The target is peptidase S24 from a Holosporales bacterium, possibly a single domain of it: MSDQNTPLFQSILSSSFVTKTGADSHQALDLNKLLMPHPITTFFVRVQSDAMICDNINKEDILIVDKSLTPKHNDIIIAILDGEQLVRRLIKEKDHIFLSSNGGKDLRPIEEDSDFSVWGVVTYIIHKVSS

The starting binder is a nanobody: QVQLQESGGGLVQPGGSLRLSCAASGLTSSTNAMGWFRQAPGKEREFVAMIKRRSGSTDYADSVKGRFTISRDNGKNTVYLQMDSLKPEDTAVYYCAATKDLRPGLTSPEQYSSWGQGTQVTVSS

In silico complex, binder last:
Amino acid sequence: MSDQNTPLFQSILSSSFVTKTGADSHQALDLNKLLMPHPITTFFVRVQSDAMICDNINKEDILIVDKSLTPKHNDIIIAILDGEQLVRRLIKEKDHIFLSSNGGKDLRPIEEDSDFSVWGVVTYIIHKVSS
Amino acid sequence: QVQLQESGGGLVQPGGSLRLSCAASGLTSSTNAMGWFRQAPGKEREFVAMIKRRSGSTDYADSVKGRFTISRDNGKNTVYLQMDSLKPEDTAVYYCAATKDLRPGLTSPEQYSSWGQGTQVTVSS
Repeated sequence: MSDQNTPLFQSILSSSFVTKTGADSHQALDLNKLLMPHPITTFFVRVQSDAMICDNINKEDILIVDKSLTPKHNDIIIAILDGEQLVRRLIKEKDHIFLSSNGGKDLRPIEEDSDFSVWGVVTYIIHKVSS
Repeated sequence: QVQLQESGGGLVQPGGSLRLSCAASGLTSSTNAMGWFRQAPGKEREFVAMIKRRSGSTDYADSVKGRFTISRDNGKNTVYLQMDSLKPEDTAVYYCAATKDLRPGLTSPEQYSSWGQGTQVTVSS
């Protein structure tokens, strides 16, 4: 019962689930509205590394990134670390910040003298399953 | 609870110097940067200078570059603003601020969650 992964694709395809009260049955899923609630600050990034494969981010996946979001613990982010752009999981623990990859097996502390910022927060991963 | 206390404001002649201090308590390691903002009467609060706590990287508003220097003590809980070559247009209330925001820039007042009470700087010809 606690599975909250109801596909929006299914709600587009079934008027009987959406329109049992006589509402407009052609209400379509708008992917732009779903994926880009803040379109001016939303960007698409193609993954070029396997560092996050154990976090379900494959090379050639497209990440939807929102620069306006405040990064939180466990967010997937585009990090800028000493000029290098990285896709990582942000770990915020008490007095320390880490960048996690490899499913949590690689935990890189942000050093005292590092220049670190979060360029944007990844909100969606678009993974093409069929070539 | 973060507390920020500015000091060092006052009256100075054009071309003079002042050094502002901001003593902070209750900061956590999640504090990313500290900065100085100023507000002249009838104007909005504007960015002056920022220093990142971890790296020590600094940034300045164009209007103060070359004249103002932000620095910090070794404990990283006190920041300073050395103001040289002061002009009448530098007259304002100067506020110390701190942020946990990890996004770049850090020049917008909306990015800062902790604020001091302000200290008056008056540059009078």

The site examined here combines target strand residues, including Leu90, Lys92, Ile97 and Phe116 to Trp119, with loops around Pro71, Asp95 and the acidic stretch from Glu111 to Asp115. Numbering runs sequentially along each chain and follows no antibody scheme. All structures and outcomes below are computed, and none is measured.

What does asparagine in place of Arg103 do in the binder's CDR3 loop? The starting design has no reliable pose, so the arginine's contacts are unknown.

Prediction: Computed binding goes down. The pose stays uncertain and offers no explanation, and the starting sequence remains the working design.

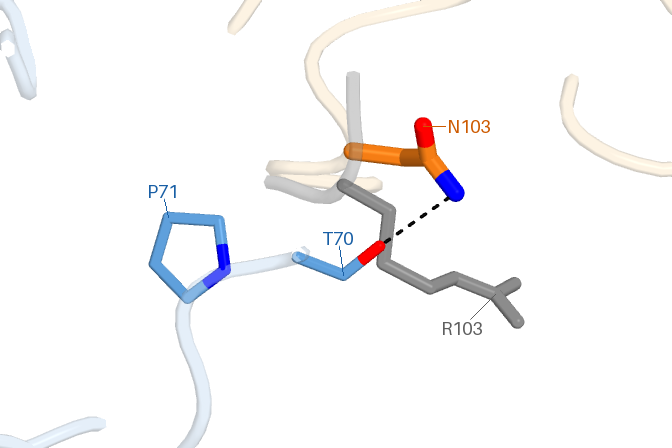
Asparagine (orange) in place of Arg103 (gray) is shown near target Thr70 and Pro71 (blue), with the old binder laid onto the new pose. Dashes in these pictures mark polar contacts in a single prediction; a bond that most other predictions lack is treated as absent in the text.

How does a variant fare with leucine in place of Ser29 in CDR1, arginine in place of Lys52 in CDR2 and phenylalanine in place of Leu102 in CDR3? None of the old residues has a known partner.

Prediction: It is predicted to bind worse and is dropped. With no dependable pose and three simultaneous edits, the cause cannot be assigned.

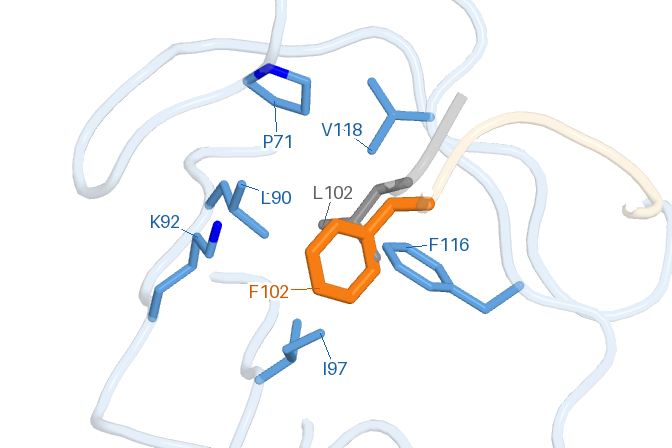
Phenylalanine in place of Leu102 is shown with target Leu90, Ile97 and Phe116.

What about glutamine in place of Lys100, tryptophan in place of Leu102 and glycine in place of Arg103? The contacts of these CDR3 residues are likewise undefined.

Prediction: Predicted affinity falls, and the edits are discarded. The loop loses two positive charges and gains a bulky ring, but no settled pose shows which matters.

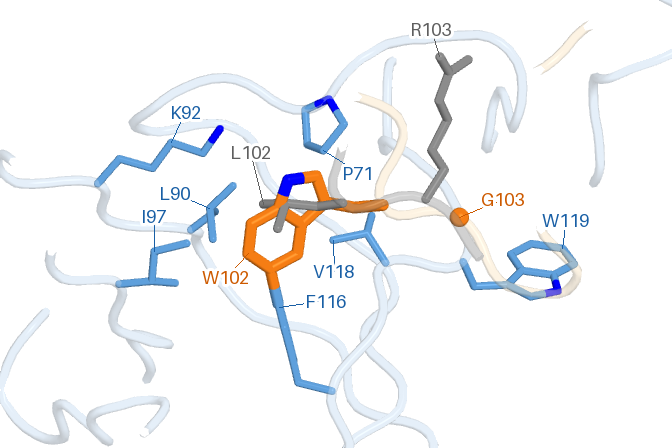
Tryptophan in place of Leu102 and glycine in place of Arg103 appear with target Pro71, Leu90, Phe116 and Trp119.

What follows from aspartate in place of Leu102 alone? This CDR3 leucine still has no assignable contacts.

Prediction: Computed binding drops, so leucine stays. The pose remains unresolved, though the result suggests that a hydrophobic side chain suits this position better than a short, charged one.

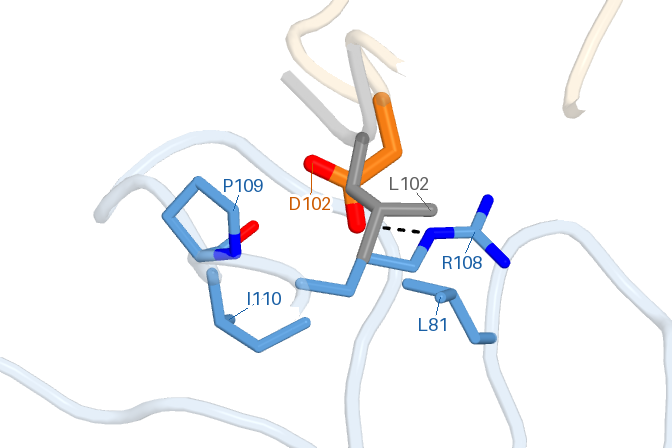
Aspartate in place of Leu102 is shown near target Leu81, Arg108 and Ile110, with the old binder laid onto the new pose.

What is the effect of glutamate in place of Pro104, also in CDR3? What the proline touches is unknown.

Prediction: Predicted affinity rises sharply, and this variant becomes the working design. A defined pose emerges, with a backbone-to-backbone hydrogen bond between binder Glu104 and target Val118. Proline lacks an amide hydrogen and restricts the backbone, so its removal probably lets the loop pair with the target strand.

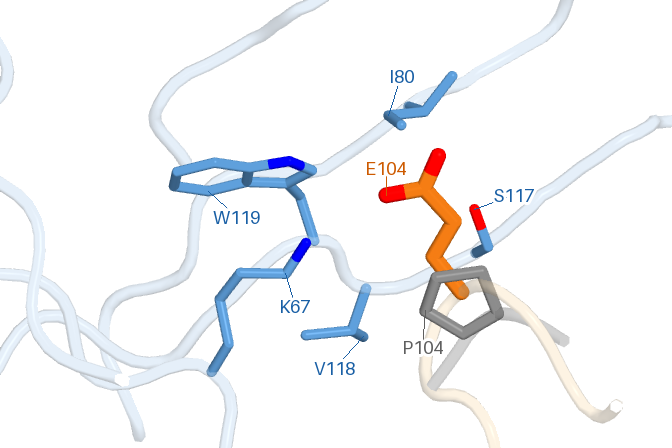
Glutamate in place of Pro104 is shown with target Ser117, Val118 and Trp119.

How does CDR3 respond to aspartate in place of Lys100, proline in place of Glu104 and alanine in place of Pro109? Of the old residues, only Glu104 makes steady contact, through its bond to target Val118.

Prediction: The variant is predicted to bind far worse and is set aside. The defined pose disappears. Proline's return at 104 is the likeliest cause, although the other edits may contribute.

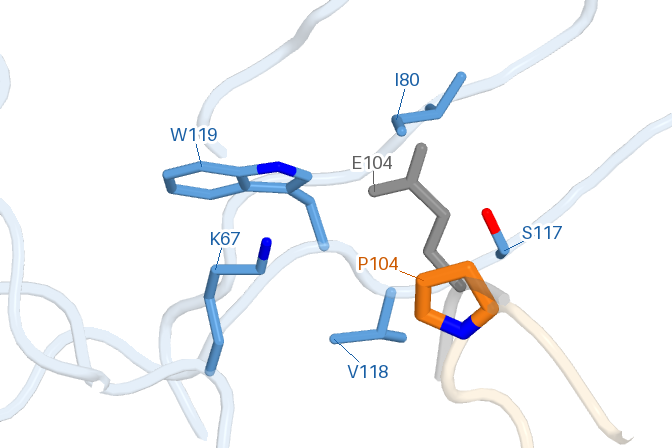
Proline in place of Glu104 is shown with target Ser117, Val118 and Trp119.

What happens with glycine in place of Ser55, a CDR2 residue resting against target Asp115?

Prediction: Computed binding goes up, and the edit is carried forward. The Gly55 backbone hydrogen-bonds to the backbones of target Glu112 and Ser114. Binder Arg53 gains a salt bridge to Glu112, binder Arg54 trades target Asp113 for Ile97, and binder Leu102 settles against target Leu90. Glycine's flexibility plausibly lets CDR2 fit the acidic loop more closely.

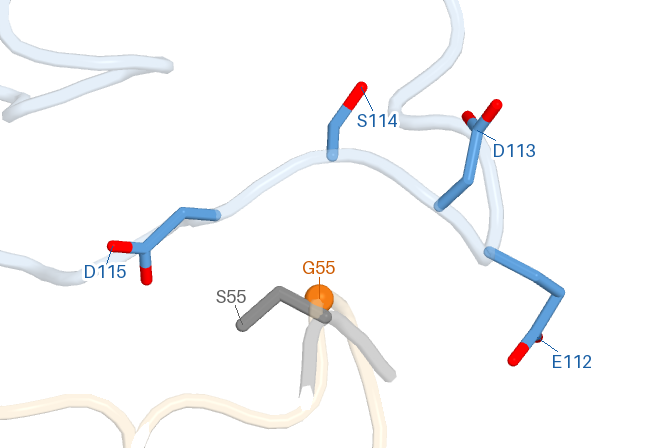
Glycine in place of Ser55 is shown beside target Glu112 to Asp115.

Does asparagine in place of Asp101 matter? This CDR3 aspartate has no lasting contact with the target.

Prediction: Predicted affinity is about the same, and the edit is not kept. Asn101 grazes target Thr70 and Pro71. Binder Arg103 moves its hydrogen bond from the backbone of target Ser68 to that of Lys67 and leaves Leu69, while binder Glu104 meets target Trp119. These shifts may cancel out.

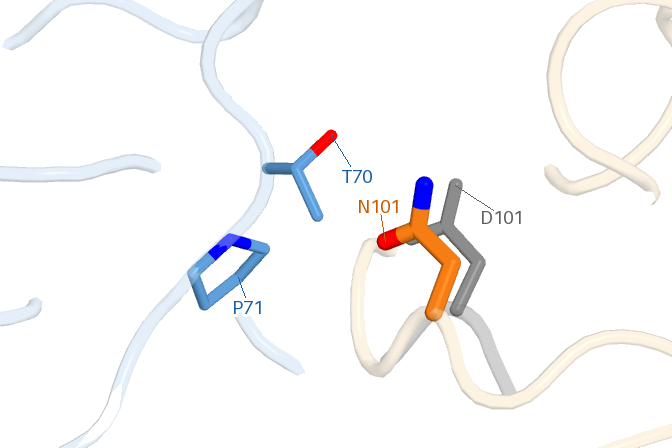
Asparagine in place of Asp101 is shown with target Thr70 and Pro71.

What comes of combining aspartate in place of Lys100, asparagine in place of Asp101 and serine in place of Arg103? The first two CDR3 residues lack steady contacts, while Arg103 hydrogen-bonds to the backbone of target Ser68 and lies along Leu69, Thr70 and Pro71.

Prediction: This variant is predicted to bind better, and all three edits join the working design. The new contacts are light: Asp100 with target Lys92, Asn101 with target Thr70 and Pro71, and Ser103 with target Leu69 to Pro71, Ser117 and Val118. Binder Glu104 gains contact with target Trp119. Less positive charge or less bulk may help the loop fit, but no single edit can take the credit.

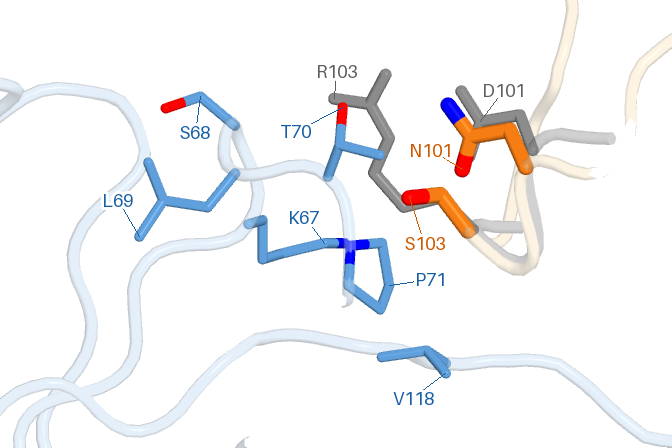
Serine in place of Arg103 and asparagine in place of Asp101 appear with target Lys67 to Pro71 and Val118.

What does serine in place of Gly55 do in this new setting? The CDR2 glycine makes backbone hydrogen bonds with target Glu112 and Ser114.

Prediction: Computed binding goes down, so glycine is retained. Serine leans on target Asp115 and loses those bonds, supporting the idea that the close fit depends on glycine.

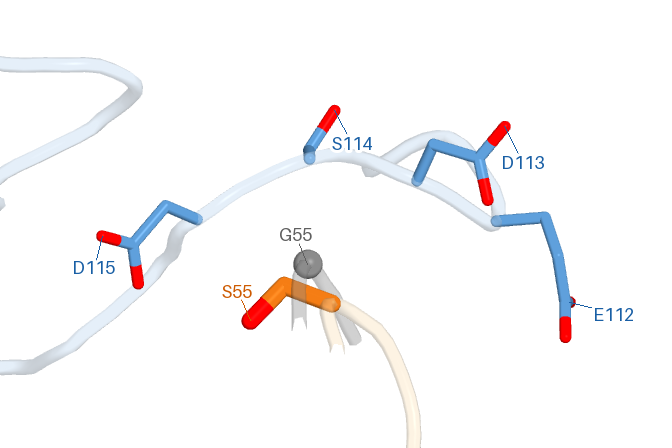
Serine in place of Gly55 is shown beside target Glu112 to Asp115.

How does arginine in place of Ser29 fare? This CDR1 serine sits against target Asp95.

Prediction: Modelled binding holds level, and serine stays. Arginine keeps that contact and adds a salt bridge to target Glu112, perhaps offset by the cost of ordering and desolvating a long side chain.

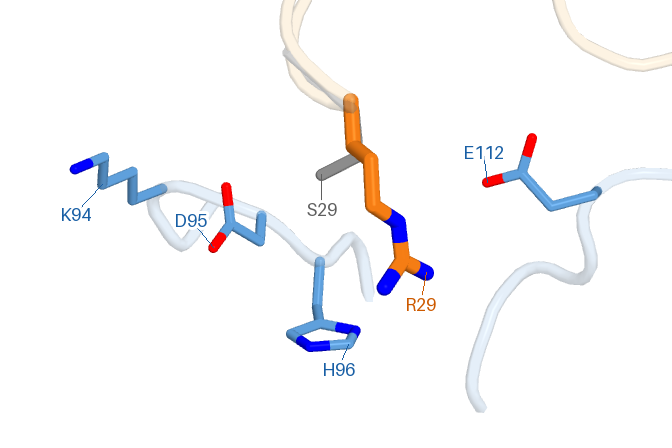
Arginine in place of Ser29 is shown with target Asp95 and Glu112.

What about tyrosine in place of Lys52? This CDR2 lysine forms a salt bridge with target Asp115 and a hydrogen bond to the backbone of Phe116.

Prediction: Predicted affinity falls steeply, and the edit is rejected. Tyrosine loses both interactions and only brushes target Ser117. A neutral ring apparently cannot replace a flexible, charged amine here.

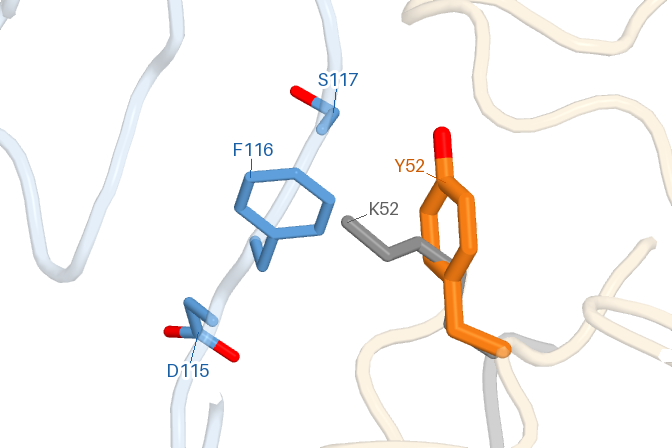
Tyrosine in place of Lys52 is shown with target Asp115, Phe116 and Ser117.

What changes with glutamine in place of Ser30, a CDR1 residue that just reaches target Lys94?

Prediction: Computed binding hardly moves, so the working design stands. Glutamine hydrogen-bonds to the backbones of target Glu93 and Lys94, which may merely replace bonds to water.

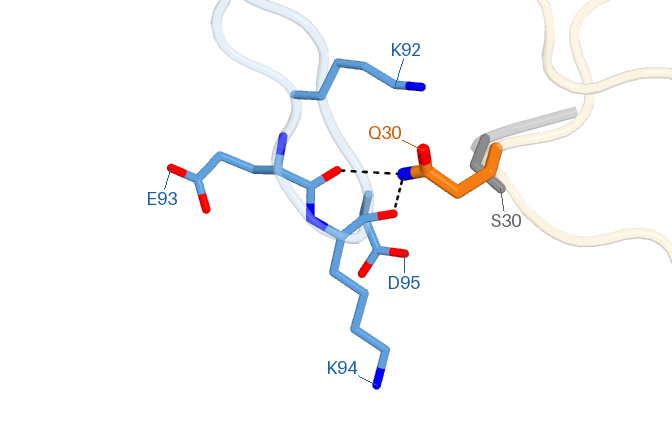
Glutamine in place of Ser30 is shown with target Lys92 to Asp95.

What results from leucine in place of Glu104? This CDR3 glutamate pairs its backbone with target Val118 and rests on Trp119.

Prediction: The variant is predicted to bind about as well, and glutamate remains. Leucine preserves both contacts and adds target Ser117, to which binder Lys52 also gains a hydrogen bond. The backbone at 104 therefore seems to matter more than the charge.

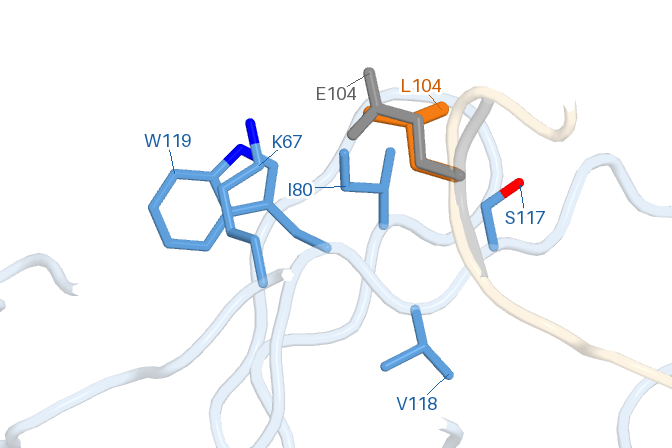
Leucine in place of Glu104 is shown with target Ser117, Val118 and Trp119.

What does leucine in place of Met34 do? This CDR1 methionine makes no sustained target contact.

Prediction: Predicted affinity is essentially unchanged, and methionine is kept. Leucine does not engage the target either, which probably explains the result.

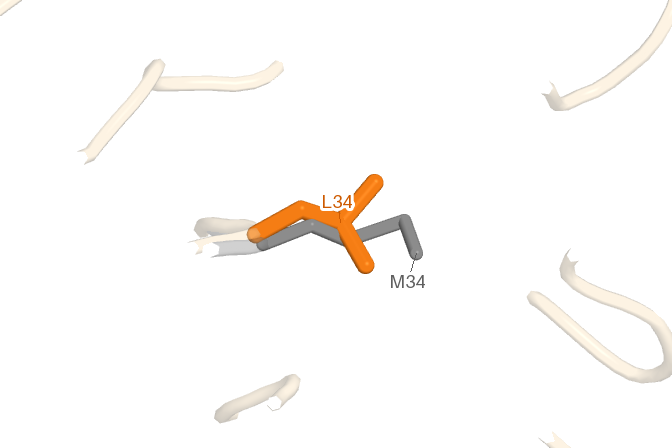
Leucine in place of Met34 is shown, with no target residue near enough to draw.

The best design overall is: QVQLQESGGGLVQPGGSLRLSCAASGLTSSTNAMGWFRQAPGKEREFVAMIKRRGGSTDYADSVKGRFTISRDNGKNTVYLQMDSLKPEDTAVYYCAATDNLSEGLTSPEQYSSWGQGTQVTVSS

It carries glycine in place of Ser55, aspartate in place of Lys100, asparagine in place of Asp101, serine in place of Arg103 and glutamate in place of Pro104. It is predicted to bind far better than the start, with moderate confidence in the modelled interface.

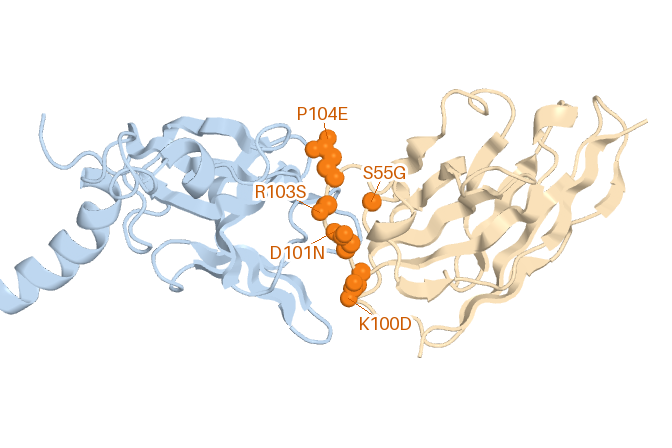
The final complex shows the target in pale blue and the binder in pale orange, with side chains that differ from the start as orange spheres.

The predictions favor a binder that meets this target backbone to backbone. In CDR3, binder positions 102 and 104 both pair with target Val118. Position 102 suits leucine, which nestles among target Leu90, Lys92, Ile97 and Phe116, while 104 accepts glutamate or leucine against target Trp119. Binder Asp100, Asn101 and Ser103 are favored as a group.

In CDR2, the predictions favor glycine at 55 for backbone bonds to target Glu112 and Ser114, and lysine at 52 for target Asp115 and Phe116. Binder Arg54, never varied, lies against target Ile97 and forms a salt bridge with Glu112. In CDR1, serine at 29 suffices against target Asp95, and extra polar contacts from that loop bring no computed gain. The choices to avoid are proline at 104, tyrosine at 52, serine at 55 and, on evidence from before a pose emerges, aspartate at 102.